A tyrosine set in a loop, just after a leucine, was the most distinctive residue of this site on the DNA polymerase subunit beta from Candidatus Bathyarchaeota archaeon. The target sequence may represent only one domain of that protein, and the binder was a 67-residue minibinder.

Target sequence: MSKLVRDWRFWCEAIAKAAGEILGSCRVYVFGSVVKGRVTGGSDVDVLIVANQLPRNFRVRGKLKADIEEAANLPLYHPFEIHLATGKEVEENPIYREAVNSGVALPVRKVEK

Starting binder sequence: MSIEEKAKEIDEKVKEKIEAFLKGDGDEEELRKLAKIMKELEDNNDIEEFYASRFDRMYRFIKKKIQ

The target's Tyr77 and Leu76 lay beside a helical stretch running from Phe58 to Glu70, rich in charged residues. All structures and outcomes described here were computed from models of the interface, and none was measured. Each mutant was compared with the reference, the best design up to that point. The first reference was the starting binder, which the model could not place on the target with confidence.

## Mutant 1: K64V

With K64V, the modelled interface deteriorated. Neither lysine nor valine at this position in the binder's third helix gave a reliable placement, so no contacts could explain the difference.

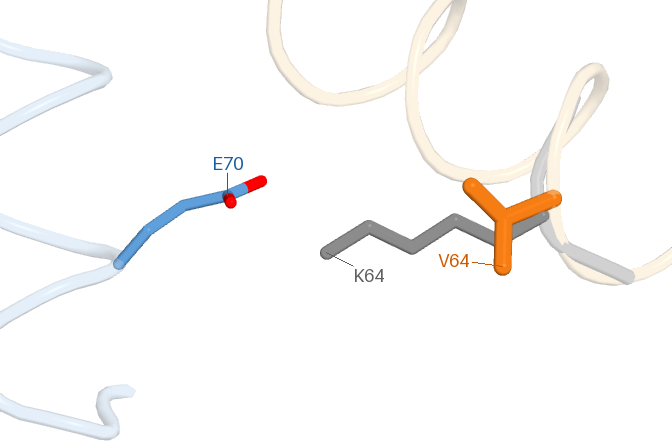
K64V near the target's Glu70, with the old side chain in gray, the new one in orange and target residues in blue. In every panel, a dashed line is a polar contact in that particular model; only those that persist from model to model count as bonds in the text.

## Mutant 2: K64R

K64R was predicted to bind better and became the reference. The binder now settled into a defined position, with its Arg64 forming a salt bridge to the target's Glu70. Lysine is also positive, so the gain probably reflected arginine's longer reach and its guanidinium group, which pairs well with a carboxylate.

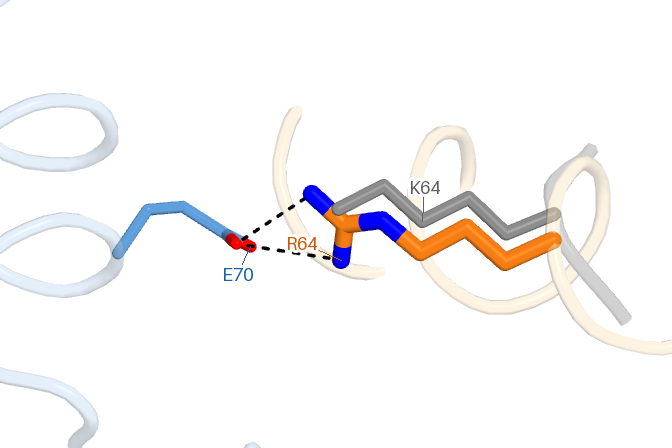
K64R beside the target's Glu70.

## Mutant 3: R64F

R64F made the design less likely to bind, by the model. Phenylalanine could not sustain the salt bridge to the target's Glu70, and the placement became uncertain again. Bulk was apparently no substitute for the guanidinium group, and Arg64 stayed.

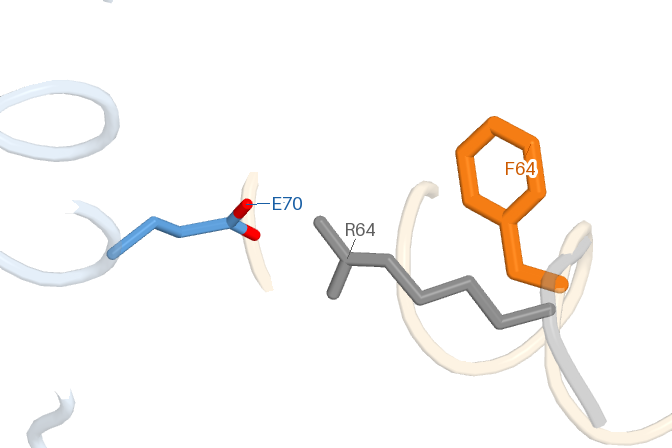
R64F beside the target's Glu70.

## Mutant 4: M58Q

The modelled interface improved with M58Q, which was carried forward. In the binder's third helix, Met58 had rested against the target's Leu76. Glutamine kept that contact and also reached Tyr77, forming a hydrogen bond with it. A similarly sized side chain with an amide tip seemed to suit this partly polar loop.

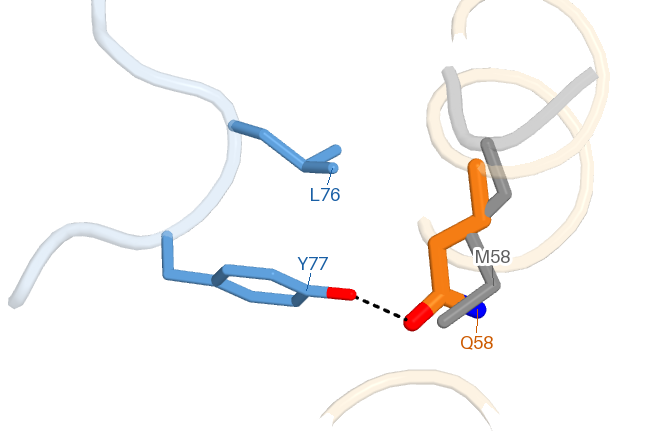
M58Q with the target's Leu76 and Tyr77.

## Mutant 5: R60Q

R60Q was predicted to bind much worse. The binder's Arg60, also in the third helix, had lain against the target's Glu70 and formed salt bridges with both it and Asp67. With neutral glutamine there, the model lost confidence in the complex, suggesting that this acidic patch needed a positive partner.

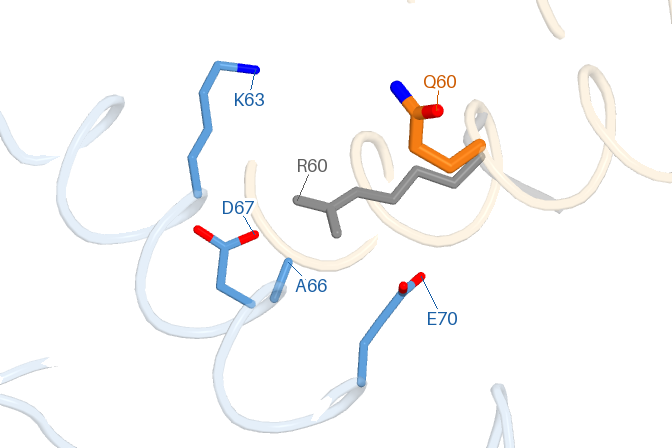
R60Q laid onto the earlier design's pose, with the target's Lys63, Ala66, Asp67 and Glu70.

## Mutant 6: I47V and Q58E

Together, I47V and Q58E caused the modelled interface to deteriorate sharply, and no reliable placement remained. The binder's Ile47, in a loop, had made no lasting target contact, whereas its Gln58 had engaged the target's Leu76 and Tyr77. A negative charge against that loop was the likelier cause, although the replacements were not separated.

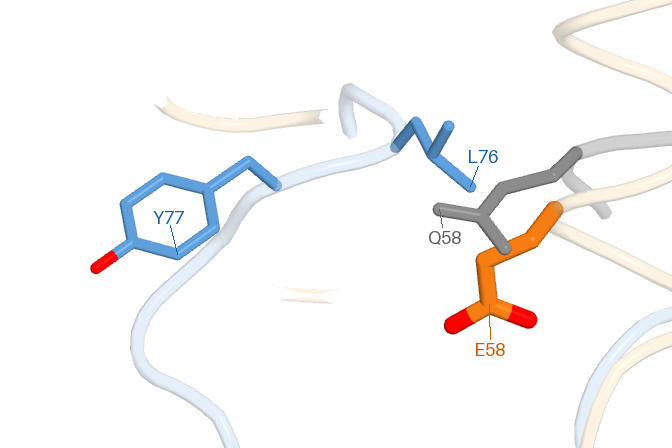
Q58E with the target's Leu76 and Tyr77.

## Mutant 7: E48S and E49D

The mutant carrying E48S and E49D was more likely to bind, by the model, and became the reference. In the binder's loop, Ser48 grazed the target's Phe58, where glutamate had made no consistent contact. At the start of the third helix, Asp49 preserved glutamate's contacts with the target's Phe58, Arg61 and Lys65, including the salt bridge to Lys65. Shorter side chains may have fitted more closely, but neither replacement could be credited alone.

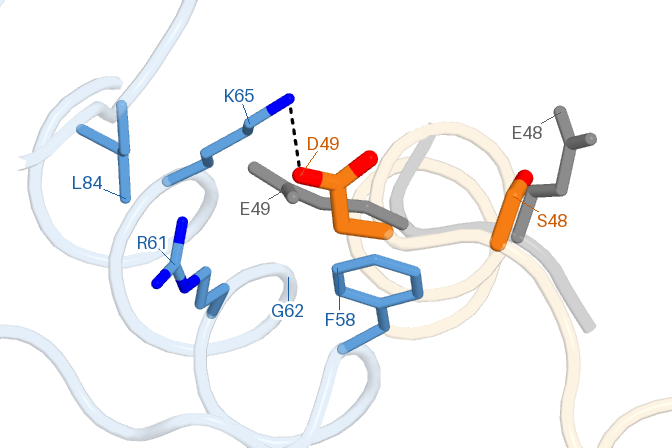
E49D and E48S with the target's Phe58, Arg61, Gly62, Lys65 and Leu84.

## Mutant 8: K15R

K15R left predicted binding about the same and was not kept. From the binder's first helix, arginine leaned on the target's Tyr77 just as lysine had.

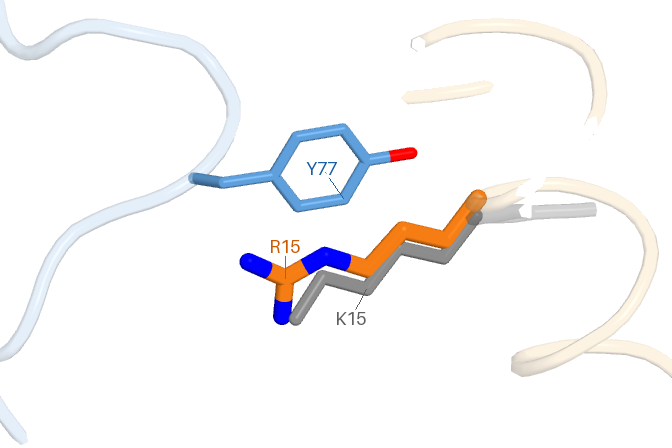
K15R beside the target's Tyr77.

## Mutant 9: K15A

The modelled interface was also essentially unchanged by K15A, so Lys15 remained. Even alanine touched the target's Tyr77, implying that neither length nor charge mattered much here. Elsewhere, the binder's Arg57 gained contact with the target's Glu70, its Arg54 left Tyr77, and its Ser53 lost a hydrogen bond to the backbone of the target's Ala66.

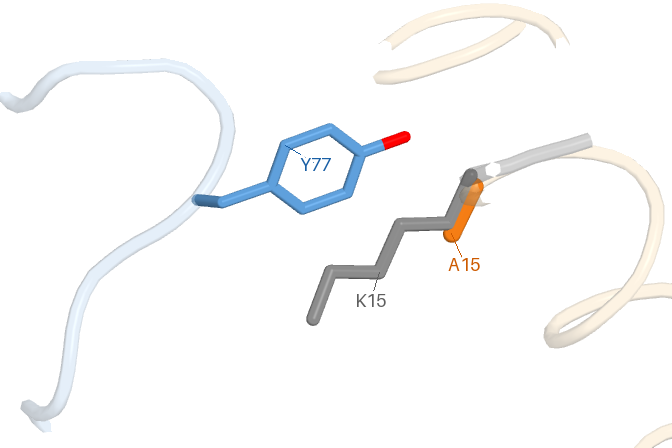
K15A beside the target's Tyr77.

## Mutant 10: S53F

With S53F, the design was predicted to bind far worse. Ser53, in the binder's third helix, had sat against the target's Gly62 and Lys65 and hydrogen-bonded to the backbone of Ala66. Phenylalanine spread onto Ala66 and Glu69 but lost that bond. Although the binder's Arg57 gained a salt bridge to Glu70, its Asp49 parted from Lys65 and its Arg54 from Tyr77. The ring probably wedged the closely apposed helices out of position.

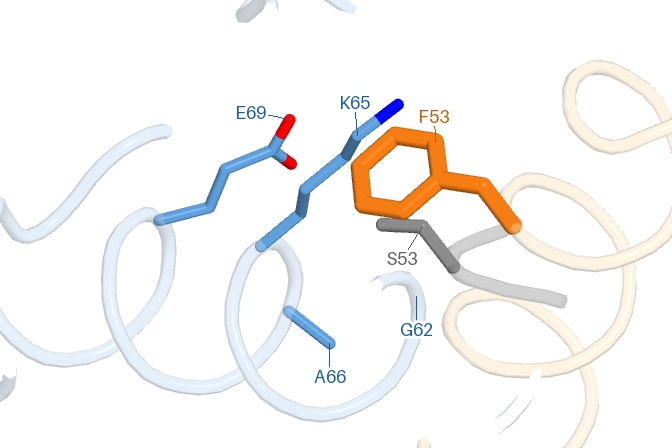
S53F with the target's Gly62, Lys65, Ala66 and Glu69.

## Mutant 11: S48Y and D56Q

S48Y with D56Q was less likely to bind, by the model, and was dropped. The binder's Tyr48 met the target's Arg59 instead of brushing Phe58, while Gln56, in the third helix, added Lys63 to aspartate's contact with Ala66. The binder's Asp49 drew away from Phe58 and Lys65 and formed a salt bridge with Arg59, which also gained a backbone hydrogen bond from the binder's Asn45 but lost side-on contact with its Glu42. This rearrangement may have cost more than it gained, though either replacement could have driven it.

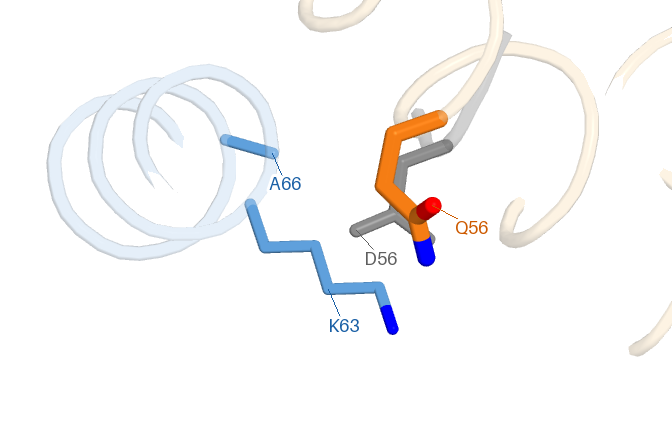
D56Q with the target's Lys63 and Ala66.

## Mutant 12: K15N and D49W

Combining K15N and D49W made the modelled interface deteriorate severely, leaving the binder's position unresolved. Its Lys15 had touched the target's Tyr77, and its Asp49 had nestled among Phe58, Arg61 and Lys65. Since position 15 had tolerated other residues, suspicion fell mainly on tryptophan, which added bulk and could not form the salt bridge to Lys65.

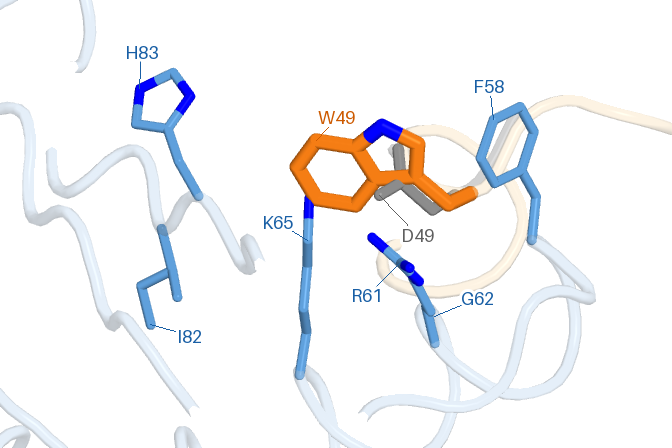
D49W laid onto the earlier design's pose, with the target's Phe58, Arg61, Gly62, Lys65, Ile82 and His83.

## Mutant 13: S53A and D56Y

S53A and D56Y together were predicted to bind better, and both entered the reference. The binder's Ala53 stayed against the target's Gly62 and Lys65 without serine's hydrogen bond, suggesting that small size mattered more than the hydroxyl. Its Tyr56 lay along the target's Lys63, whereas aspartate had touched Ala66, and an aromatic ring can cover a lysine's aliphatic stem. The gain, which could not be divided between the replacements, came despite the binder's Arg60 approaching the like-charged Lys63.

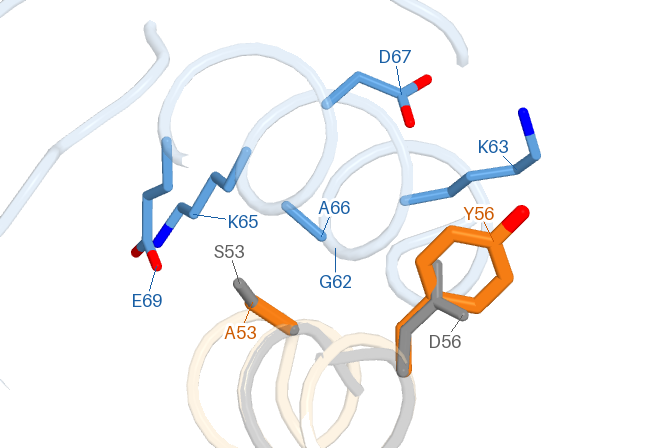
S53A and D56Y with the target's Gly62, Lys63, Lys65, Ala66, Asp67 and Glu69.

## Mutant 14: D43E and S48I

The pairing of D43E and S48I was much less likely to bind, by the model. In the binder's second helix, Glu43 lost aspartate's light contact with the target's Arg59, and Ile48 lost serine's with Phe58. The binder's Glu42 also lay less closely against Arg59, and its Asp49 pulled back from Arg61 and Lys65. One or both larger side chains may have loosened this end of the interface.

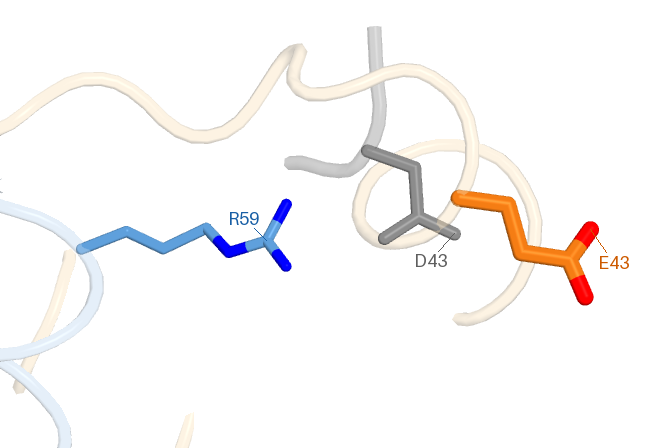
D43E near the target's Arg59.

## Mutant 15: I18Y

Predicted binding was far worse with I18Y. From the binder's first helix, Ile18 had rested on the target's Leu76. Tyrosine reached Tyr77 as well, and the binder's Lys15 gained a backbone hydrogen bond to that residue, but its Gln58 no longer lay against it. The larger ring may have crowded out a more useful contact.

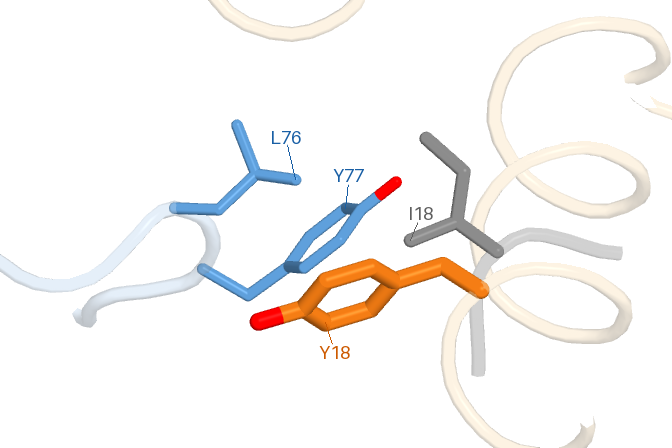
I18Y with the target's Leu76 and Tyr77.

## Mutant 16: Q58I

The modelled interface deteriorated greatly with Q58I. Isoleucine retained contact with the target's Leu76 but lost both the contact and the hydrogen bond with Tyr77. New hydrogen bonds from the binder's Asp11 to Tyr77, and from its Arg54 to the Leu76 backbone, did not compensate. As the comparison with methionine had suggested, a purely nonpolar side chain served this position less well than an amide.

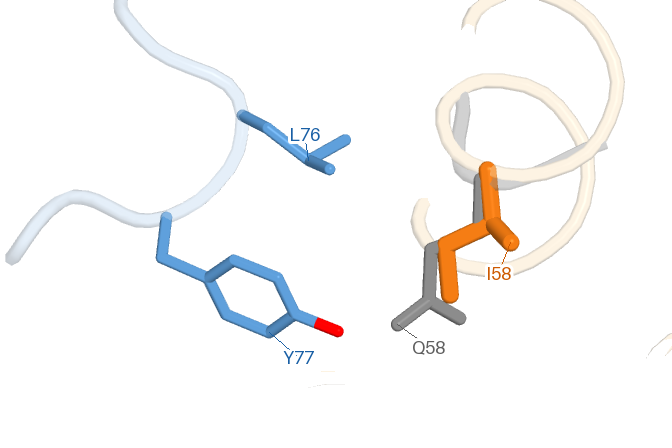
Q58I with the target's Leu76 and Tyr77.

## Mutant 17: E42M

E42M was more likely to bind, by the model, and was adopted. At this position in the binder's second helix, the backbone hydrogen bond to the target's Arg59 persisted. Methionine gave up glutamate's close contact with the arginine, while the binder's Tyr56 gained one. The benefit may therefore have been indirect, and the contacts did not fully explain it.

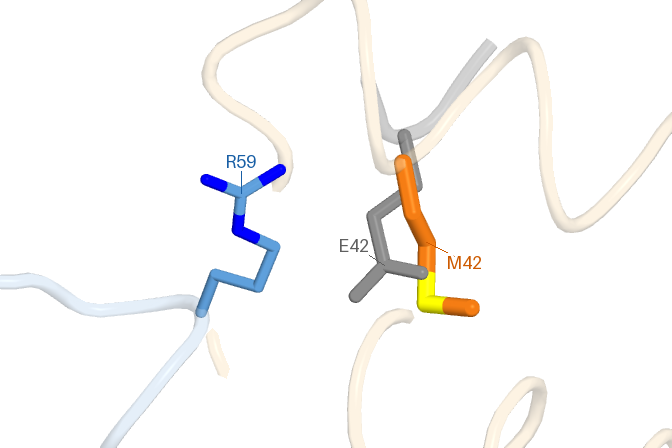
E42M beside the target's Arg59.

## Mutant 18: F21Y and F50K

F21Y with F50K made no appreciable difference to predicted binding, and neither was retained. Position 21, in the binder's first helix, stayed clear of the target with either ring. In the third helix, Lys50 skimmed the target's Lys65 as phenylalanine had, and also brushed Glu81. The binder's Ala52 lost contact with Arg59. Both replaced positions appeared peripheral.

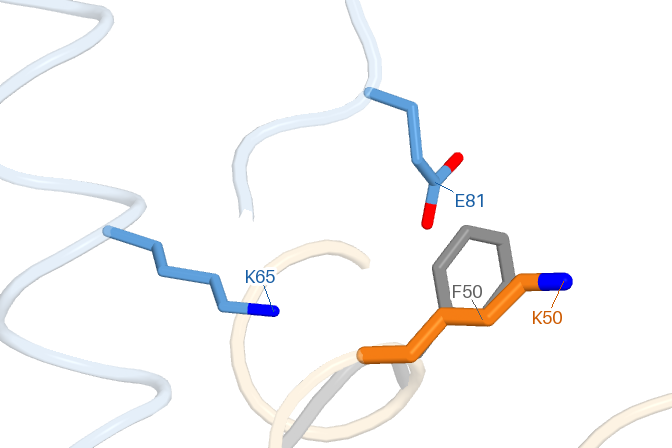
F50K with the target's Lys65 and Glu81.

## Mutant 19: R57Q

R57Q was predicted to bind much worse, and the model could no longer place the binder reliably. Arg57, in the binder's third helix, had lain across the target's Ala66, Glu69, Glu70 and Leu76. It had formed salt bridges with both glutamates and hydrogen bonds to the backbone of Leu74 and Pro75. Glutamine presumably lacked the reach and charge to link helix and loop in this way.

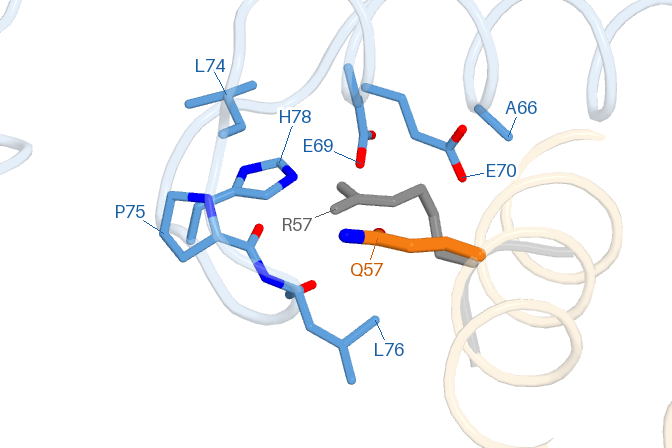
R57Q laid onto the earlier design's pose, with the target's Ala66, Glu69, Glu70, Leu74, Pro75, Leu76 and His78.

## The final design

The best design was mutant 17, which carried E42M, E48S, E49D, S53A, D56Y, M58Q and K64R. It had a confidently modelled interface and was predicted to bind far better than the starting binder.

Final binder sequence: MSIEEKAKEIDEKVKEKIEAFLKGDGDEEELRKLAKIMKELMDNNDISDFYAARFYRQYRFIKRKIQ

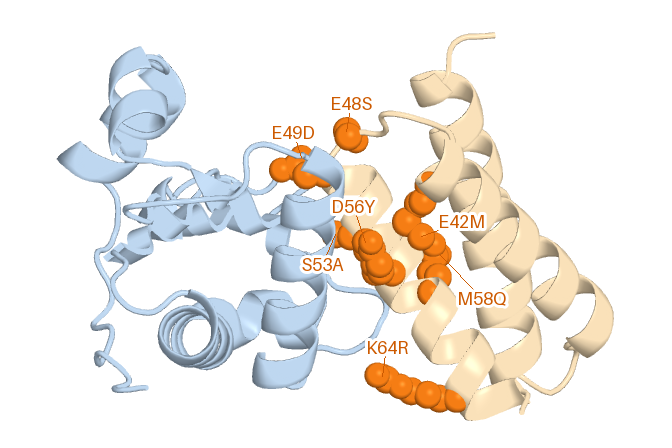
The whole final complex, with the target in pale blue, the binder in pale orange and side chains that differ from the start as orange spheres.

## What the predictions favored

The binder's third helix carried most of the interface. The predictions favored arginines at its positions 57, 60 and 64, facing the target's Asp67, Glu69 and Glu70. Glutamine at 57 or 60 was predicted to be very costly, and even lysine fell short at 64.

Against the target's Leu76 and Tyr77, the predictions favored glutamine at binder position 58 over methionine or isoleucine, and isoleucine over tyrosine at 18. The binder's Phe61, Arg54 and Glu19 also touched this loop but were never varied, while position 15 accepted long or short side chains.

Along the target's helix, the best models had a small residue at binder position 53 facing Gly62, an aspartate at 49 paired with Lys65, and a tyrosine at 56 covering Arg59, Gly62 and Lys63. Methionine was favored over glutamate at 42, beside an Asp43 that formed a salt bridge with the target's Arg59. The preferences at 43, 48, 49 and 56 were less certain because they came from paired replacements. Overall, the predictions argued against removing any of the key arginines or the amide at 58, against rings at 18 and 53, and more tentatively against bulk at 48 and 49.